Biochemist: The target is methylated-DNA--[protein]-cysteine S-methyltransferase from a Planctomycetota bacterium.

Target sequence: MDLDQFCLRHRLGPAKEVELARNRVQLSQLPEYLAGRRTVFDLPLDLTGTPFQRRCWQALLQIPFGETCTYAQLACALGMAPGAARAVGQANGANPVPVIVPCHRVVASVGLGGYAGGLDLKRRLLELEGVSPHTL

Starting nanobody sequence: QVQLVESGGGLVQPGGSLRLSCAASGSFSSAFTVGWYRQAPGEQRESVASMLRNGYTNYADSVKGRFTISRDNAKNTVALQMNSLKPEDTAVYYCHALKLGRRSGREYWGQGTQVTVSS

Modelled complex:
Amino acid sequence: MDLDQFCLRHRLGPAKEVELARNRVQLSQLPEYLAGRRTVFDLPLDLTGTPFQRRCWQALLQIPFGETCTYAQLACALGMAPGAARAVGQANGANPVPVIVPCHRVVASVGLGGYAGGLDLKRRLLELEGVSPHTL
Amino acid sequence: QVQLVESGGGLVQPGGSLRLSCAASGSFSSAFTVGWYRQAPGEQRESVASMLRNGYTNYADSVKGRFTISRDNAKNTVALQMNSLKPEDTAVYYCHALKLGRRSGREYWGQGTQVTVSS
Repeated sequence: MDLDQFCLRHRLGPAKEVELARNRVQLSQLPEYLAGRRTVFDLPLDLTGTPFQRRCWQALLQIPFGETCTYAQLACALGMAPGAARAVGQANGANPVPVIVPCHRVVASVGLGGYAGGLDLKRRLLELEGVSPHTL
Repeated sequence: QVQLVESGGGLVQPGGSLRLSCAASGSFSSAFTVGWYRQAPGEQRESVASMLRNGYTNYADSVKGRFTISRDNAKNTVALQMNSLKPEDTAVYYCHALKLGRRSGREYWGQGTQVTVSS
């Protein structure tokens, strides 16, 4: 886990300075998670996207810490045909708040699948949560 | 271990209504999704309605506005209210639950209940 890199993302970006100032208490939750002391985030989220993207992201929020589902399972949970796994994967890749909206908890039927932050980060997040990537 | 038992299927005229019920031996509240699938002869099993843990619902386009999924946590049941039934709704209806775990989820299925909409 690149904790330093992740913390820099929360402190950087002039476009997000006002948002970070408003959410100072909420920023302590991510370091707690990365240290293994927190399993649930209690944060107000304003997720901008298409209606389909927002449905996918809301479903992601229902995946508990340390648990996973496949892209096909998530598609079916959303009332879609099994062939919609690709569209669900694309919505996961457009996730605006990685980790907090836990797209890393969605995996392929064999292996990790994709991850916008790279597979090394996905593997480390899953390991933090007690999920061995070798068993996926 | 979860066992699911459907009831409420039967024969109904077009335009009629039926209410399916699914009772679980384990709690539905721990499931990631609960829902209903259907399979007509010679067709693939398809999702009809689902409910996420947080109560958010999804419906197949062919049933939107006619079918309503609901959950009764006190009775540990999930129901499907089916209104304005059409011959195309004729199928075996299956209750379904998905429980997640460390290695993707486990799916649980009922035995199915026949719904026949007479033409």

Structural biologist: All the structures and changes in binding here are computed, not measured.

Biochemist: Numbering each chain sequentially, the binder's G105, in CDR3, hydrogen-bonds through its backbone to target Q73. Where does G105D stand relative to our template, the starting sequence?

Structural biologist: Far behind in predicted binding. The aspartate bonds to Q73, but binder residues 101 and 102 lose their backbone bonds to target T68, and binder R103 leaves target T135. Accommodating the charged side chain probably displaces the loop.

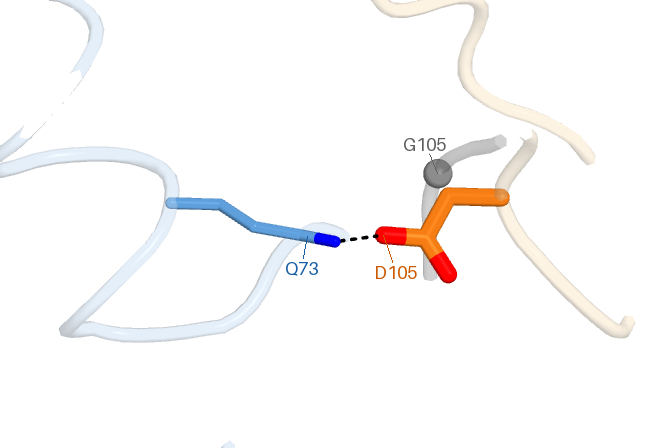
G105D beside target Q73, with the old residue in gray, the new in orange and the target in blue. Here and below, any dashes link polar atoms that lie close in one sampled model; the description keeps to bonds found in a majority of the models.

Biochemist: Is binding worse or better with G105N, replacing the same glycine at target Q73?

Structural biologist: Neither; it is predicted to be about unchanged, so glycine stays. Asparagine bonds to target Q73 and the T68 backbone. Binder residues 101 and 102 again lose their bonds to T68, but R102 gains contacts with target G66 and E129, so gains may offset losses.

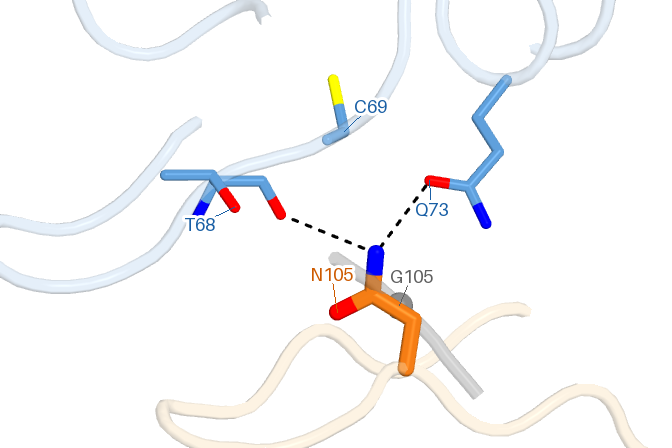
G105N with target T68, C69 and Q73.

Biochemist: Binder S104 touches target C69 and bonds through its backbone to T68. True or false: S104R makes the nanobody a weaker binder.

Structural biologist: False, it is predicted to bind more strongly, and this variant becomes the template. Arginine keeps the T68 bond, lies against target T70, V107, S109 and L136, and hydrogen-bonds to the backbone of A108, S109 and G111. Its length and guanidinium group likely let it engage a target loop beyond serine's reach.

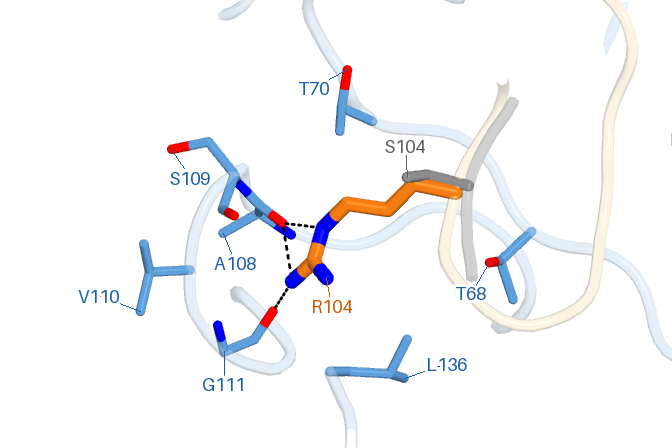
S104R among target T68, T70, A108, S109, G111 and L136.

Biochemist: Binder L98, in CDR3, rests against target Q73. Would L98F bind any differently from the new template?

Structural biologist: Yes, far more weakly in the prediction. Phenylalanine touches target C69 as well as Q73, but binder R103, R104 and G105 lose contacts with target T135, G111 and T68, respectively. The bulky ring may push the rest of CDR3 out of position.

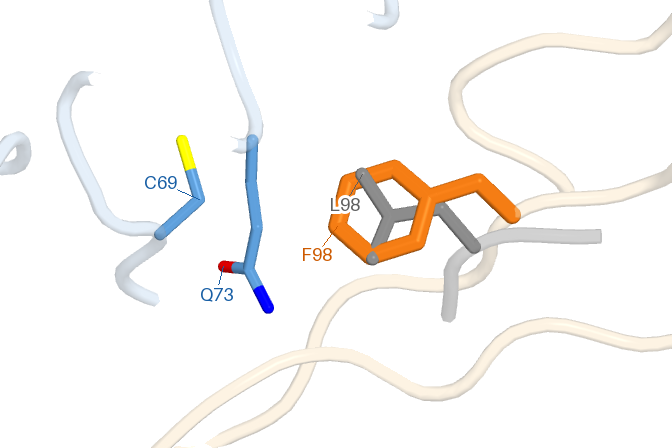
L98F beside target C69 and Q73.

Biochemist: Binder G101 pairs backbone to backbone with target T68. True or false: G101T would boost affinity.

Structural biologist: True, predicted affinity goes up, and T101 joins R104 in the template. The same backbone bond remains and nothing new appears, so the contacts don't explain the gain. Threonine may make the loop less flexible, lowering the cost of ordering it.

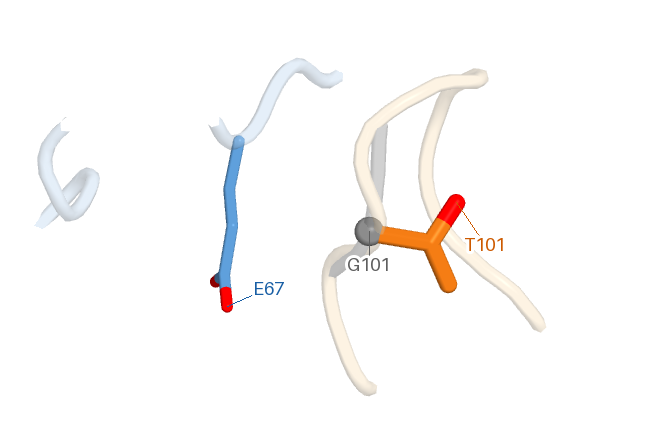
G101T near target E67.

Biochemist: Next door, binder L100 sits against target I63, E67 and C69. Is binding impaired by L100Q?

Structural biologist: Yes, predicted binding is severely impaired. Glutamine touches target P64 and E67 but gives up I63 and C69, while binder R102 and R104 lose their backbone bonds to target T68. A polar amide seems a poor replacement for leucine on this hydrophobic patch.

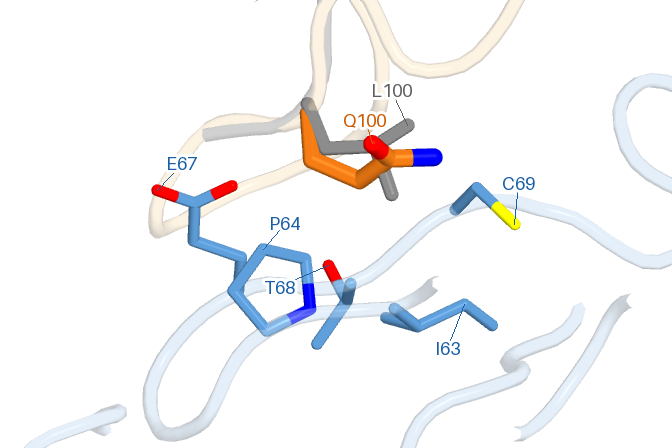
L100Q with target I63, P64, E67, T68 and C69.

Biochemist: In the current template, the backbone of binder G105 bonds to target T68 as well as Q73. Where does G105Q stand?

Structural biologist: Far behind the template in modelled binding. Glutamine bonds to target T68 and lies against T68, C69 and Q73, but binder F32 loses target L74 and A77, and binder L52 loses target Q62. Making room for the long side chain may shift the nanobody at the expense of CDR1 and CDR2.

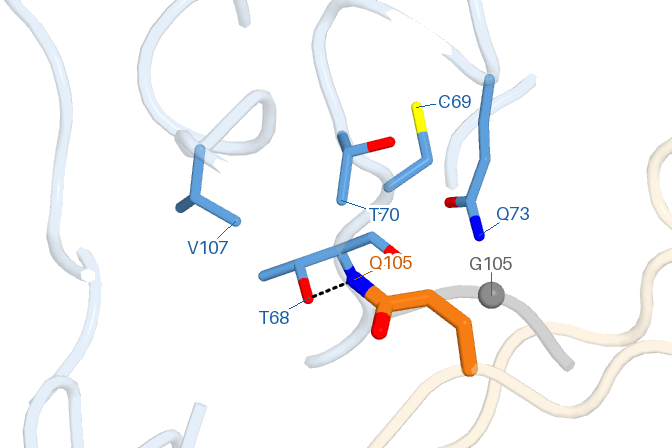
G105Q among target T68, C69, T70, Q73 and V107.

Biochemist: Binder Y56, in CDR2, touches target R55 in the starting design but has no consistent partner in the template. Is binding worse or better with Y56S?

Structural biologist: Neither, by the prediction, and the template keeps tyrosine. Serine finds no lasting contact either, and binder L52 slips off target Q62 without evident cost. The ring apparently contributes little here.

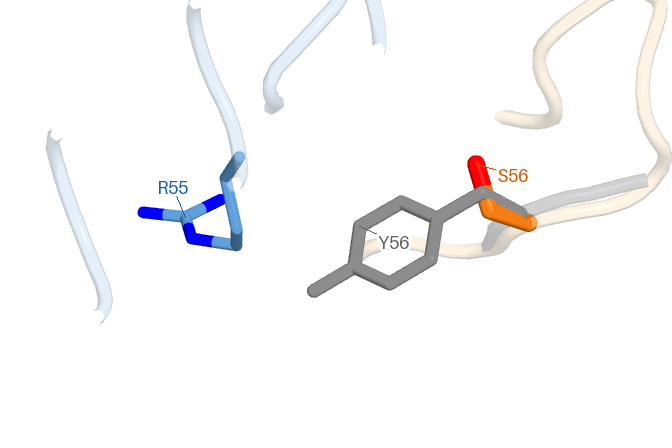
Y56S near target R55.

Biochemist: Binder F32, in CDR1, nestles among target Q62, I63, L74 and A77. True or false: F32Y weakens binding.

Structural biologist: False; computed binding barely shifts, and F32 stays. Tyrosine retains target Q62, I63 and A77, loses L74 and adds a hydrogen bond to the A59 backbone. That bond may roughly repay the lost hydrophobic contact.

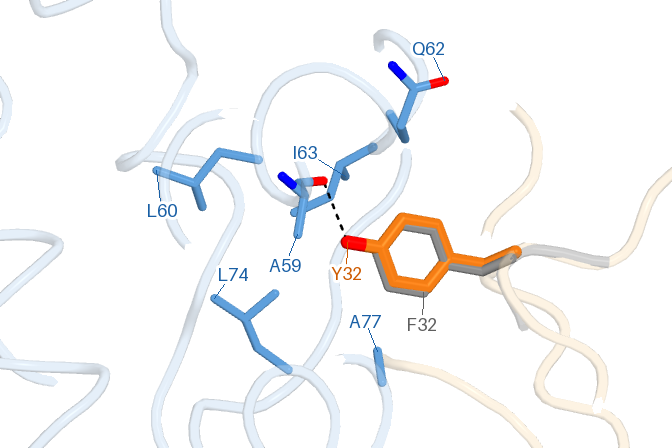
F32Y among target A59, Q62, I63, L74 and A77.

Biochemist: Binder T101 has that backbone pairing with target T68. True or false: T101I would raise affinity.

Structural biologist: False; predicted affinity goes down. The pairing survives, and although binder L52 loses target Q62, that also happens harmlessly with Y56S, so the contacts offer no clear explanation. Both side chains are beta-branched, which suggests that threonine's smaller size or hydroxyl matters beyond any stiffening.

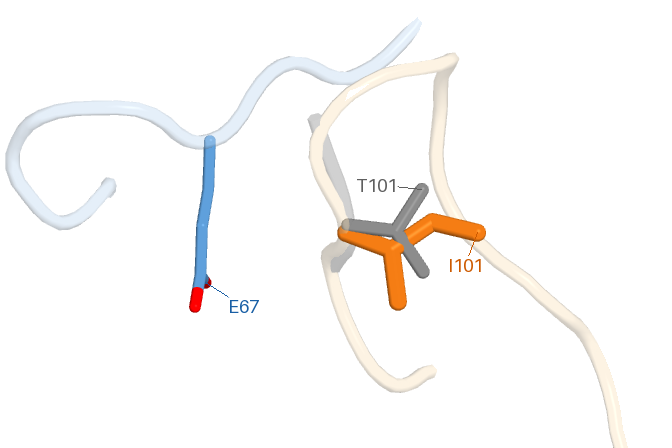
T101I near target E67.

Biochemist: Binder R103 leans on target T135. Is binding impaired by R103V?

Structural biologist: No, it's predicted to be preserved, and the template is unchanged. Valine touches target L136 instead. A modest contact with either neighbour seems sufficient, with no evident need for the positive charge.

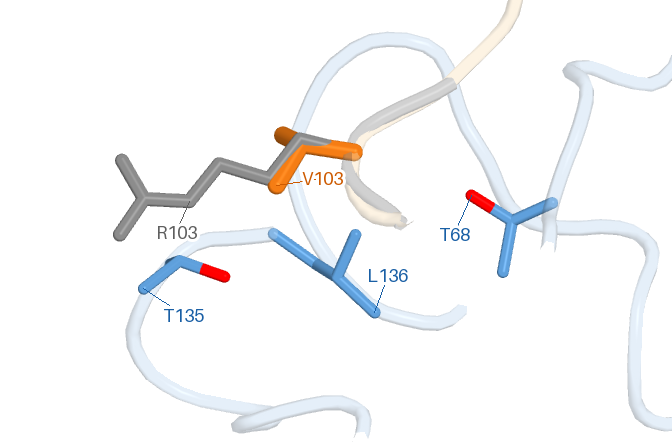
R103V with target T68, T135 and L136.

Biochemist: Back to binder G105 and its backbone bonds to target T68 and Q73. Where does G105A stand relative to the template?

Structural biologist: Behind it in predicted binding. Alanine only grazes those residues, binder R102 and R104 lose their backbone bonds to target T68, and binder F32 loses target A77. Even a methyl group appears to disturb the loop's fit. Asparagine, in the starting background, may escape a penalty through compensating bonds.

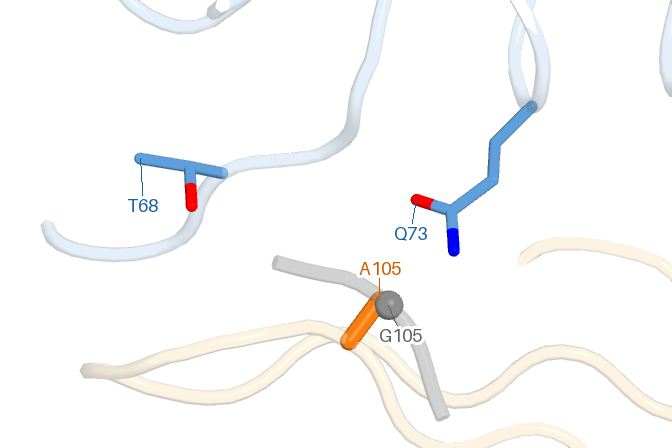
G105A beside target T68 and Q73.

Biochemist: Binder R102 bonds through its backbone to target T68, and through its side chain to the backbone of target E129 and G130. Would R102K bind any differently?

Structural biologist: No, essentially no differently in the prediction, so arginine stays. Lysine keeps only the T68 bond. The bonds to E129 and G130 probably add little, perhaps because water competes for them.

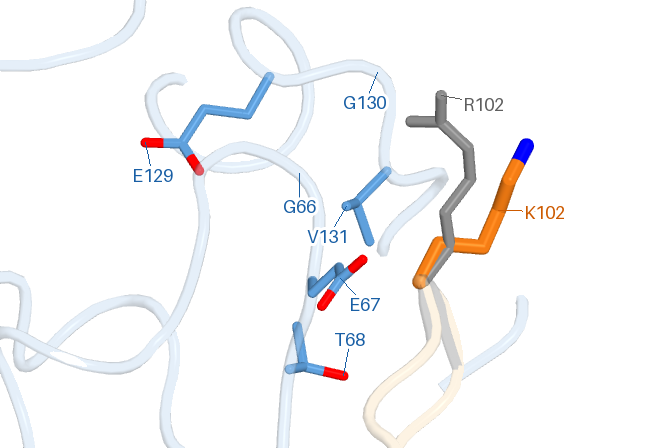
R102K with target G66, E67, T68, E129, G130 and V131.

Biochemist: Binder L98 still rests on target Q73. True or false: L98I would boost affinity.

Structural biologist: False; expected affinity stays level, and leucine is retained. Isoleucine touches target Q73 and C76 with no losses elsewhere. Unlike phenylalanine, it matches leucine's size, which probably spares the rest of the loop.

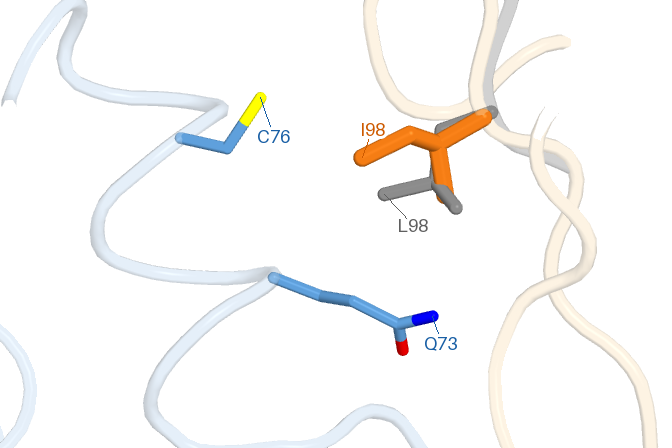
L98I beside target Q73 and C76.

Biochemist: R102E reverses the charge of the binder residue that bonds to target T68, E129 and G130. Is binding impaired?

Structural biologist: No, modelled binding is preserved, and the template stays as it is. Glutamate keeps the backbone bond to T68 but drops the others, and binder G105 loses its pairing with target T68. With arginine, lysine and glutamate performing alike, position 102 seems to contribute mainly through its backbone.

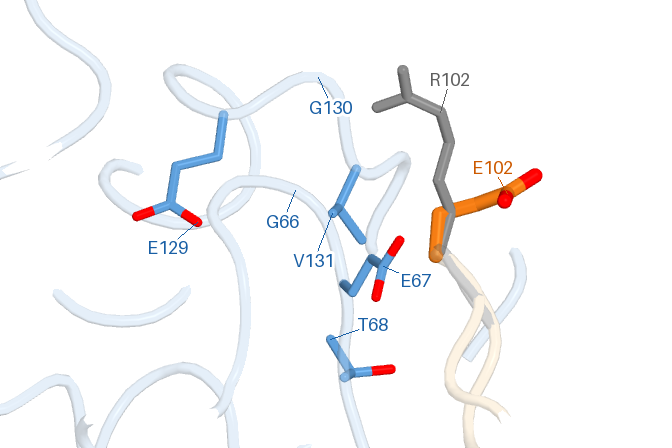
R102E with target G66, E67, T68, E129, G130 and V131.

Biochemist: Is binding worse or better with L100P, replacing the binder leucine that covers target I63, E67 and C69?

Structural biologist: Worse, according to the prediction. Proline touches target I63 and P64 but leaves E67 and C69. Binder T101 gains a backbone bond to target T68, while binder R102 loses its own. Like glutamine, proline probably fails to fill the patch as leucine does.

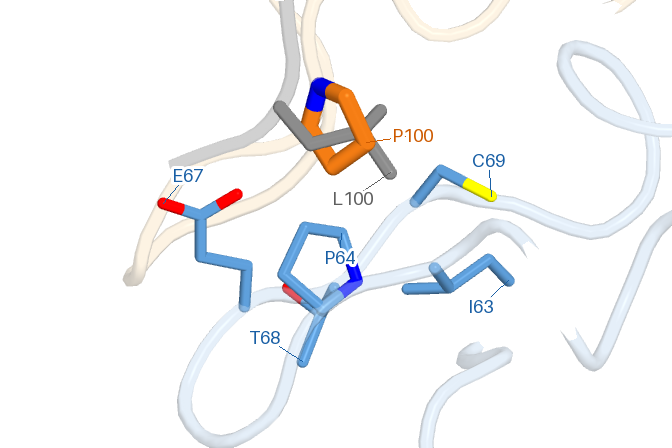
L100P with target I63, P64, E67, T68 and C69.

Biochemist: Which variant is best overall?

Structural biologist: G101T/S104R. Its predicted binding is far better than that of the starting nanobody, and its interface is modelled with confidence.

Its sequence is: QVQLVESGGGLVQPGGSLRLSCAASGSFSSAFTVGWYRQAPGEQRESVASMLRNGYTNYADSVKGRFTISRDNAKNTVALQMNSLKPEDTAVYYCHALKLTRRRGREYWGQGTQVTVSS

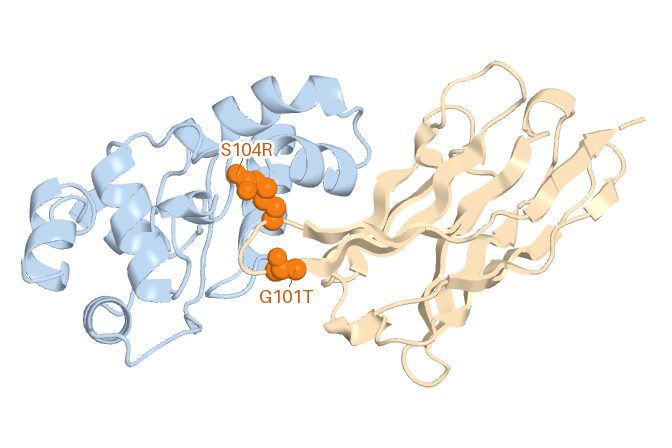
The whole final complex, with the target in pale blue, the binder in pale orange and the G101T/S104R side chains as orange spheres.

Biochemist: What does this target want from a binder?

Structural biologist: The predictions favor a CDR3 whose backbone hydrogen-bonds to target T68 through positions 101, 102, 104 and 105. Around that arrangement, they favor arginine at binder position 104 to reach the target backbone at A108, S109 and G111, leucine at 100 to cover target I63 and C69, and threonine at 101 over glycine or isoleucine. Binder position 98 suits a leucine-sized aliphatic side chain against target Q73, and position 32 accepts either phenylalanine or tyrosine against target Q62, I63 and A77. Binder positions 56, 102 and 103 tolerate the substitutions tried.

The choices predicted to weaken the binder are phenylalanine at 98, glutamine or proline at 100, isoleucine in place of threonine at 101, and aspartate, glutamine or alanine at 105, where only asparagine keeps pace with glycine. Several of these make new local contacts while others disappear elsewhere, so judge a substitution by what happens across the whole modelled interface.